# Nanobody design against a Sphingobacteriaceae MORN repeat variant

The target is a MORN repeat variant from Sphingobacteriaceae.

Target sequence: MKNIFTKSFSRAGISLLFLLSLSIQANAQRFRGKIEYYSSVFPSEDGKIKSINGTRIEYYNSVFKSEDGKVKTIGDKRVEYYNSVFPSENGKIKSIGDIKIEYYNSVFKSEDGKIKSIGNIKFEYNNTGSQKSDGKIKSIVNENEDRESEDALDTYYFIEKLNCQ

Starting nanobody, numbered sequentially: QVQLQESGGGLVQPGGSLRLSCAASGTTSFGYLVGWYRQAPGKERELVASINLINRTYYAESVEGRFTISRDNVKNTLYLQMNSLKPEDTAMYYCRDVTRGSWGQGTQVTVSS

Structure prediction before any mutation:
Amino acid sequence: MKNIFTKSFSRAGISLLFLLSLSIQANAQRFRGKIEYYSSVFPSEDGKIKSINGTRIEYYNSVFKSEDGKVKTIGDKRVEYYNSVFPSENGKIKSIGDIKIEYYNSVFKSEDGKIKSIGNIKFEYNNTGSQKSDGKIKSIVNENEDRESEDALDTYYFIEKLNCQ
Amino acid sequence: QVQLQESGGGLVQPGGSLRLSCAASGTTSFGYLVGWYRQAPGKERELVASINLINRTYYAESVEGRFTISRDNVKNTLYLQMNSLKPEDTAMYYCRDVTRGSWGQGTQVTVSS
Repeated sequence: MKNIFTKSFSRAGISLLFLLSLSIQANAQRFRGKIEYYSSVFPSEDGKIKSINGTRIEYYNSVFKSEDGKVKTIGDKRVEYYNSVFPSENGKIKSIGDIKIEYYNSVFKSEDGKIKSIGNIKFEYNNTGSQKSDGKIKSIVNENEDRESEDALDTYYFIEKLNCQ
Repeated sequence: QVQLQESGGGLVQPGGSLRLSCAASGTTSFGYLVGWYRQAPGKERELVASINLINRTYYAESVEGRFTISRDNVKNTLYLQMNSLKPEDTAMYYCRDVTRGSWGQGTQVTVSS
């Protein structure tokens, strides 16, 4: 009884997990169909993104731990990092190519250490006393095109992801 | 200072093709978010196609399947391949670099029989 019930529940659970796995795997396959990962003897890059949509990403393989495993290049663009006494920016991406990324250095926790600008694109954050919305992007200051804002957000979150590695 | 120069516009018959080019001067490469806009007489400027840092592309519904955005990092050039052109594609076409905040001067595309 228990084995048959466990088998039947397991089969229903396996079918649901299989369908969820197929959905997740199909999304990951479509997503991974656009993303390659390193398989390498070097821990600095092993398991990290090798390419996105044909754009190759390379990593430092360095004896300096502050550098090792950080993104070195994105396509033909070299990535540089702040070496700063200010925690708000120290160790974060300073530039990709010749376009500078700036960060708030602020007494307000809602914005301190967050991206202030990516070249000409400026980001502003809620700091209104609402704890749920504080620290969320309030506005993107550019030409105010909806599609440019979506592209700017994609770039923003990509850089944020790289900084969290 | 970055300056953008478009080229490749002109007069073409319906069903024809054109390839627009945009060269950036005063820098070694484009910024991260680059694209093509167009403005027809009496209409607002509209985004036609864009490409971002990780080569994700966008196309306006009216041009999808007919236009292809690309860039050549060696030549530091942005392209718009325009196929199966229609009279409705007649406009001034502009190159834009969003991350640098730059616009080109524009190149006229006229599709007329």

All structures and binding outcomes here come from computation, and none has been measured.

## The CDR3 loop

The first variant pairs R100→H with G101→T in the binder's CDR3, and predicted binding is reduced. R100 forms a salt bridge with target D98 and lies against target I99, whereas histidine only rests on D98. T101 reaches target N144, but binder Y32 loses its hydrogen bonds to the target backbone. The lost salt bridge may contribute, though the two edits can't be separated.

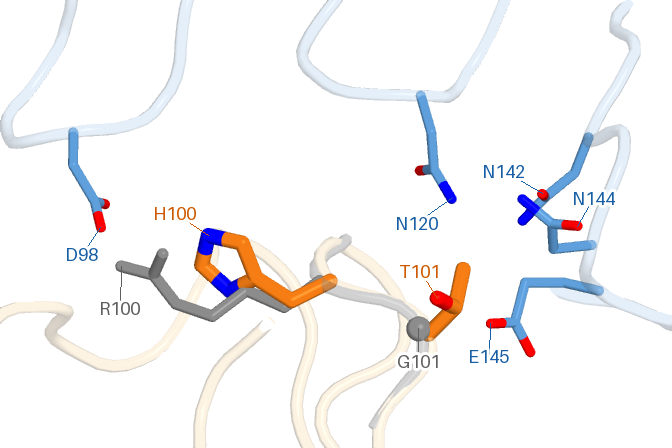
R100→H and G101→T near target D98, N120 and N144, with the old binder laid onto the new pose, old side chains gray, new ones orange and target residues blue. Dashes in these pictures mark polar contacts in a single prediction; the text goes by what most predictions agree on, which may be fewer bonds.

V98→R is predicted to be advantageous. Valine makes only packing contacts, with target I121 and E148. Arginine forms salt bridges with target E143 and D151 and hydrogen bonds to the E148 backbone. A long, positive side chain seems well matched to this acidic stretch, and R98 enters the working design.

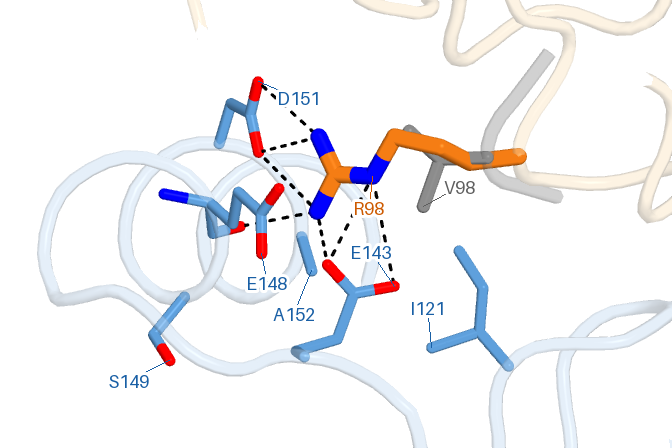
V98→R with target I121, E143, E148 and D151.

Combining R98→V with R100→S is predicted to be severely damaging. The variant can't be placed reliably on the target, so its contacts are unknown. Both arginines supplied salt bridges, and removing them together plausibly leaves CDR3 poorly anchored.

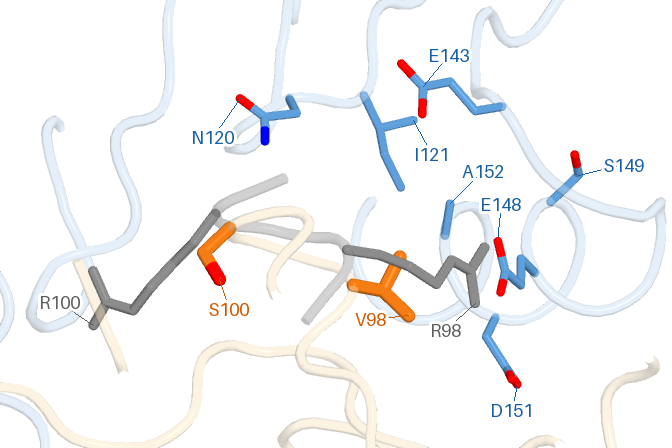
R98→V and R100→S with target N120, I121, E143 and D151.

## CDR2 and the target helix around D154

R56→Q is expected to help. Binder R56 has a salt bridge with target D154, but also sits close to the positive charge of target R32. Glutamine hydrogen bonds to D154 and to the backbone of target R30 and R32. Relief of repulsion probably outweighs the lost salt bridge, and Q56 is carried forward.

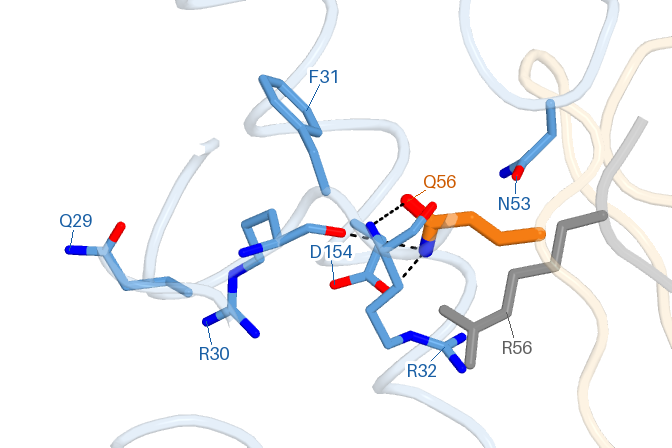
R56→Q with target R30, R32 and D154.

N55→D together with Q56→R is inferior by the score. Binder N55 hydrogen bonds to target T55 and the backbone of target N53, while aspartate only grazes them, perhaps because it lacks the amide's donor group. R56 regains its D154 salt bridge but gives up glutamine's backbone bonds. Either edit could be responsible.

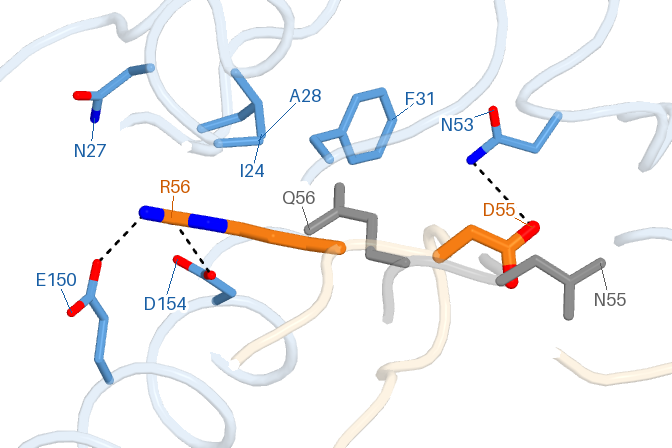
N55→D and Q56→R with target F31, N53 and D154.

Y58→F is predicted to destabilize the complex. The binder's tyrosine lies along target E150, D151 and D154 and hydrogen bonds to D154. Phenylalanine contacts target R147 and E150 but has no hydroxyl for that bond, and nearby Q56 loses its own bond to D154. This acidic surface appears to prefer a ring with a hydrogen bond donor.

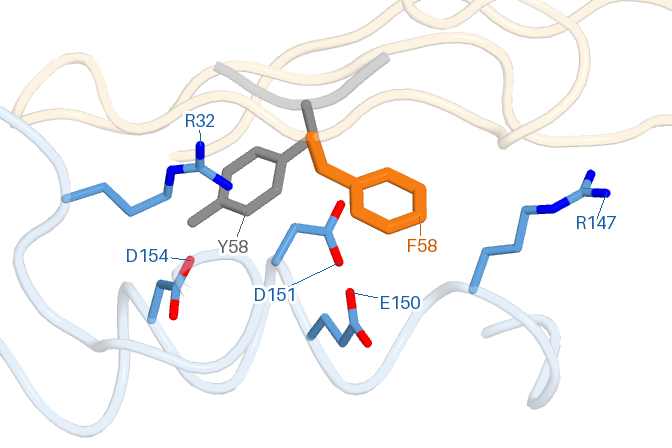
Y58→F with target R147, E150, D151 and D154.

With L53→K and Y58→V, predicted binding is sharply reduced, and no trustworthy pose emerges. In the working design, L53 nestles among target I74, K77, I96 and F158. Lysine would bring a charge into that largely hydrophobic patch, next to another lysine, while valine would remove both ring and donor at 58. Both are plausible liabilities, and neither is isolated.

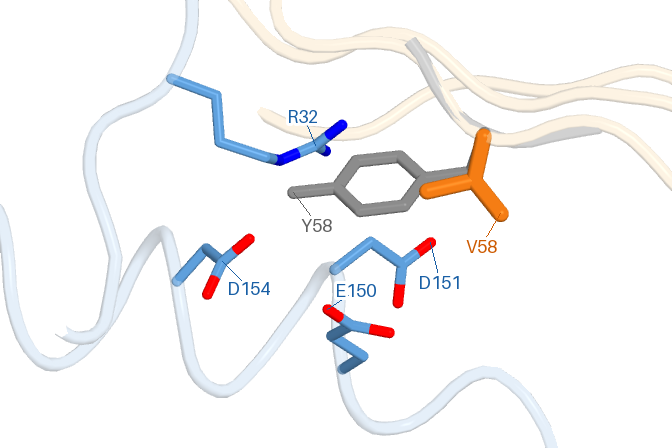
Y58→V with target E150, D151 and D154, the variant laid onto the earlier design's pose.

## Small side chains across the loops

S29→Y in CDR1 is predicted to be tolerated, with essentially no change. Neither side chain makes a consistent contact with the target, so the added ring seems to have nothing to hold. The working design keeps serine.

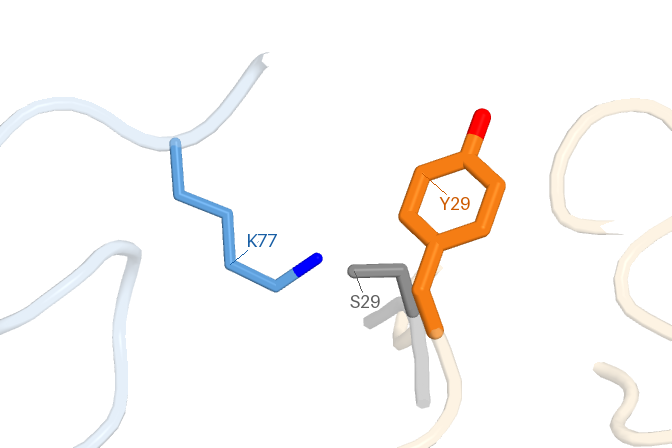
S29→Y near target K77.

After G101→S in CDR3, predicted binding is about unchanged. Glycine only brushes target N120, while serine packs against it and forms a hydrogen bond, and binder R100 gains a backbone bond to it too. These extra contacts bring no clear benefit, and the edit is left behind.

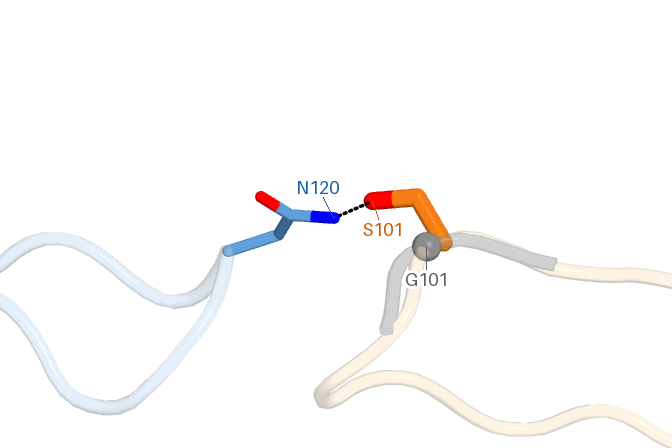
G101→S beside target N120.

N52→G in CDR2 is expected to hurt. The binder's asparagine has only faint contact with target D151, D154 and T155, and glycine retains just a trace with D151. Binder Q56 also loses its hydrogen bond to D154. The direct contacts explain little, but glycine may loosen a loop that N52 helps to shape.

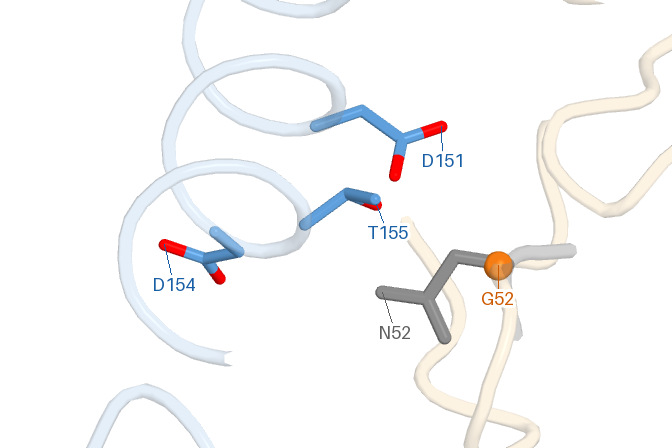
N52→G with target D151, D154 and T155.

G31→R in CDR1 is predicted to be damaging. Glycine sits at the edge of target I99, and arginine finds no lasting partner. Its binder neighbours rearrange: Y32 gains hydrogen bonds to target D98 but leaves target I118, and L33 trades target A152 for T155. The cost may come from disturbing the loop.

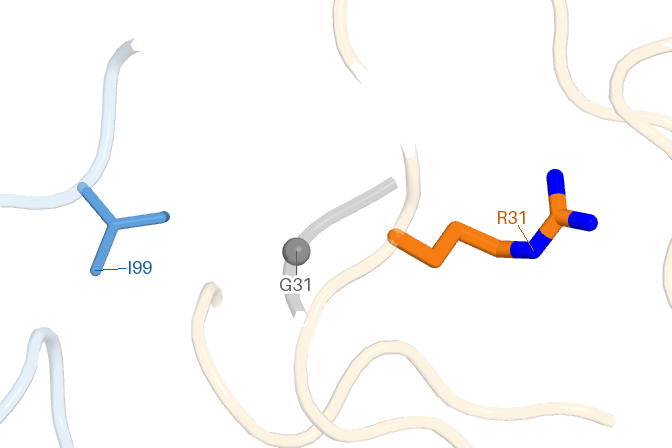
G31→R near target I99.

## CDR3 and the target's hydrophobic strands

R100→L is inferior by the score. Leucine preserves the packing against target I99 but cannot form the salt bridge with target D98. As a lone edit, it suggests that the charge at binder position 100 is valuable in itself.

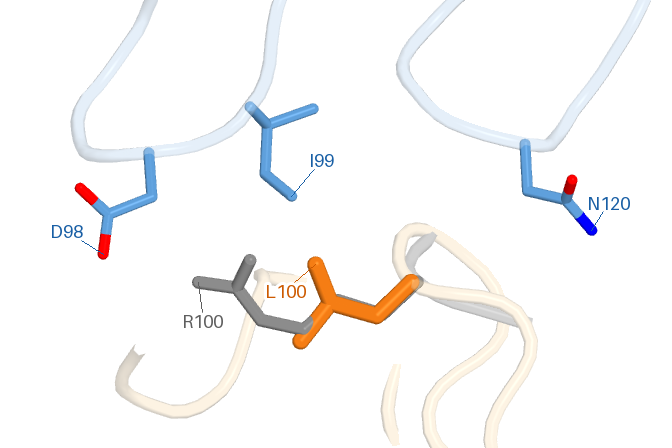
R100→L with target D98, I99 and N120.

R98→I is predicted to destabilize the complex greatly. In the current working design, binder R98 rests on target I121 and forms salt bridges with target D146 and D151. Isoleucine retains only the I121 contact. Further away, binder Y32 parts from target K77, and binder Q56 loses hydrogen bonds to target R32 and D154. The arginine may therefore help seat the whole binder.

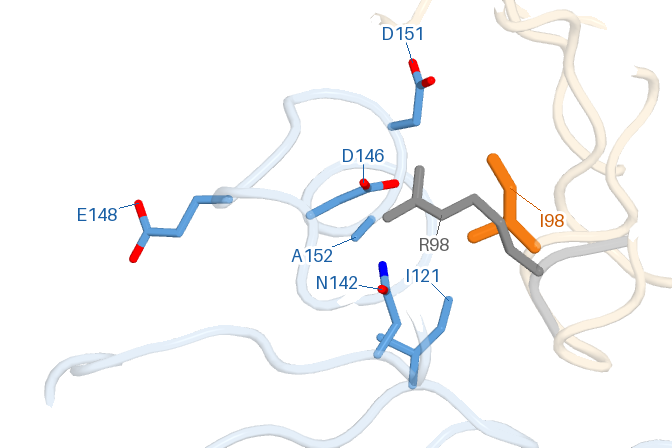
R98→I with target I121, D146 and D151.

I54→F in CDR2 with R100→Y is far inferior by the score. Phenylalanine keeps isoleucine's contacts with target I52 and F158 and spreads onto target F31, T55, I57 and I74, but binder L53 loses hold of F158. Tyrosine lies against target D98 and I99 without a salt bridge. That loss fits the leucine result at 100, though crowding by F54 could also contribute.

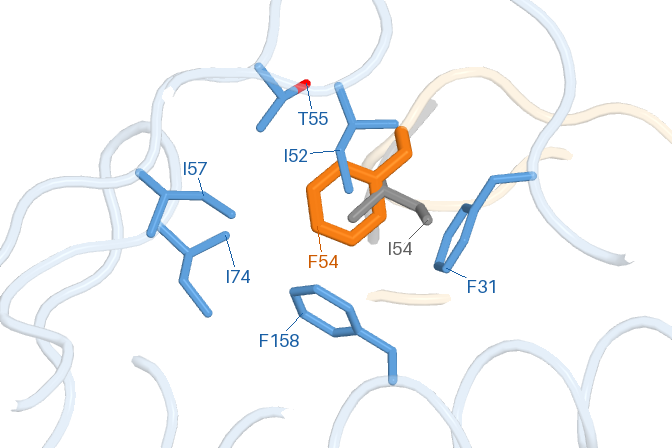
I54→F with target F31, I52, T55, I57, I74 and F158.

R98→V, this time alone, is expected to hurt. Valine returns to target I121 and E148, and the salt bridges with D146 and D151 disappear. Both hydrophobic replacements thus point to a need for positive charge. The contacts don't clearly show why valine costs less than isoleucine.

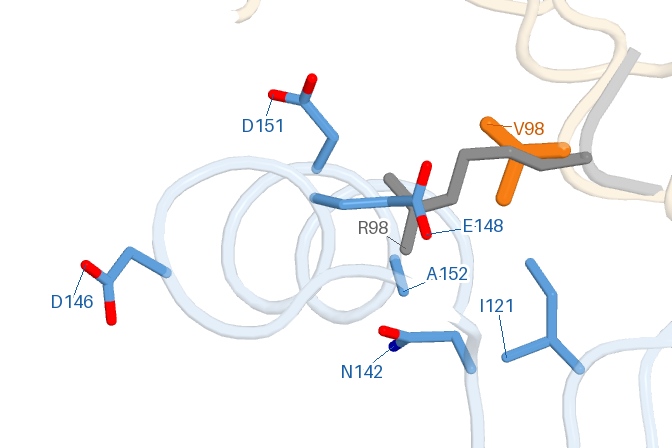
R98→V with target I121, D146, E148 and D151.

## The aromatic positions of CDR1 and CDR2

With Y32→L and Y58→H together, predicted binding is improved. Leucine keeps tyrosine's packing against target K77, I96 and I99, while giving up target I118 and the hydrogen bonds to the I96 and I99 backbone. H58 stays against target E150 and D151 and, unlike phenylalanine, hydrogen bonds to D154.

Elsewhere, binder N52 gains a hydrogen bond to target T155, and the binder's L53 backbone gains one to target T55. Binder Q56 exchanges its bonds to target R32 and D154 for packing on D154. The smaller side chains may let the loops settle differently, but neither edit can be credited alone. Both join the working design.

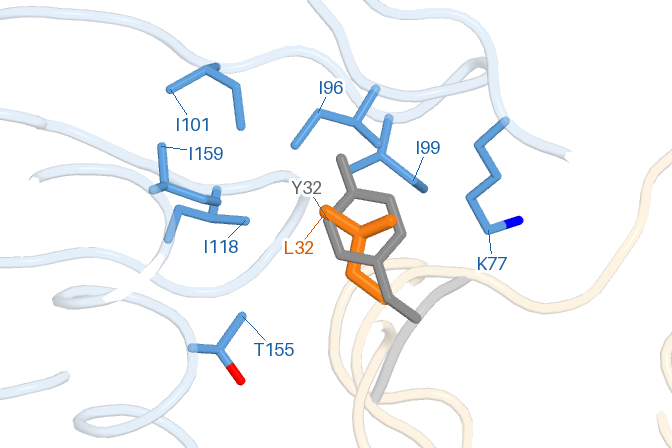
Y32→L with target K77, I96, I99 and I118.

## The interface as a whole

The best design carries Y32→L, R56→Q, Y58→H and V98→R. It is far superior to the starting nanobody by the score, and its interface is predicted with confidence.

Final sequence: QVQLQESGGGLVQPGGSLRLSCAASGTTSFGLLVGWYRQAPGKERELVASINLINQTHYAESVEGRFTISRDNVKNTLYLQMNSLKPEDTAMYYCRDRTRGSWGQGTQVTVSS

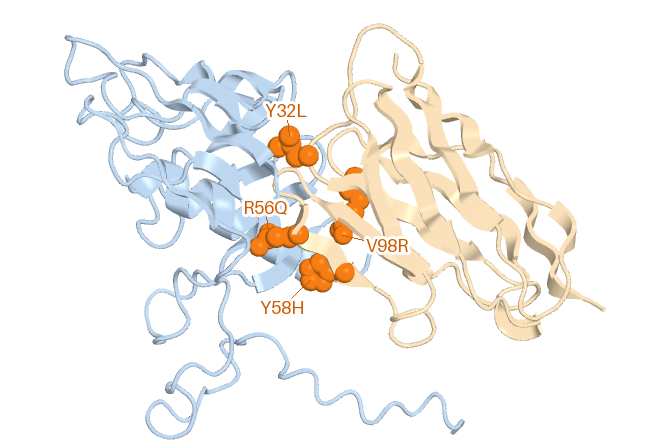
The final complex, with the target pale blue, the binder pale orange and the side chains that differ from the start as orange spheres.

The predictions favor arginines at binder positions 98 and 100. R98 pairs with target D151 throughout, although its other acidic partners vary, and R100 pairs with target D98. Uncharged replacements fare worse at both sites.

Against the target's hydrophobic patch of I52, I74, I96, I99 and F158, the favored design uses aliphatic L32, L53 and I54. Lysine at 53 and phenylalanine at 54 warrant caution, though each appears only in a paired edit.

The rest of CDR2 seems to need polar side chains: N52 by target T155, N55 by target N53 and T55, neutral Q56 by D154, and a hydrogen-bonding ring at 58. The predictions argue against a positive charge at 56 near target R32, phenylalanine at 58, glycine at 52 and arginine at 31, while the larger side chains tried at 29 and 101 offer no clear gain.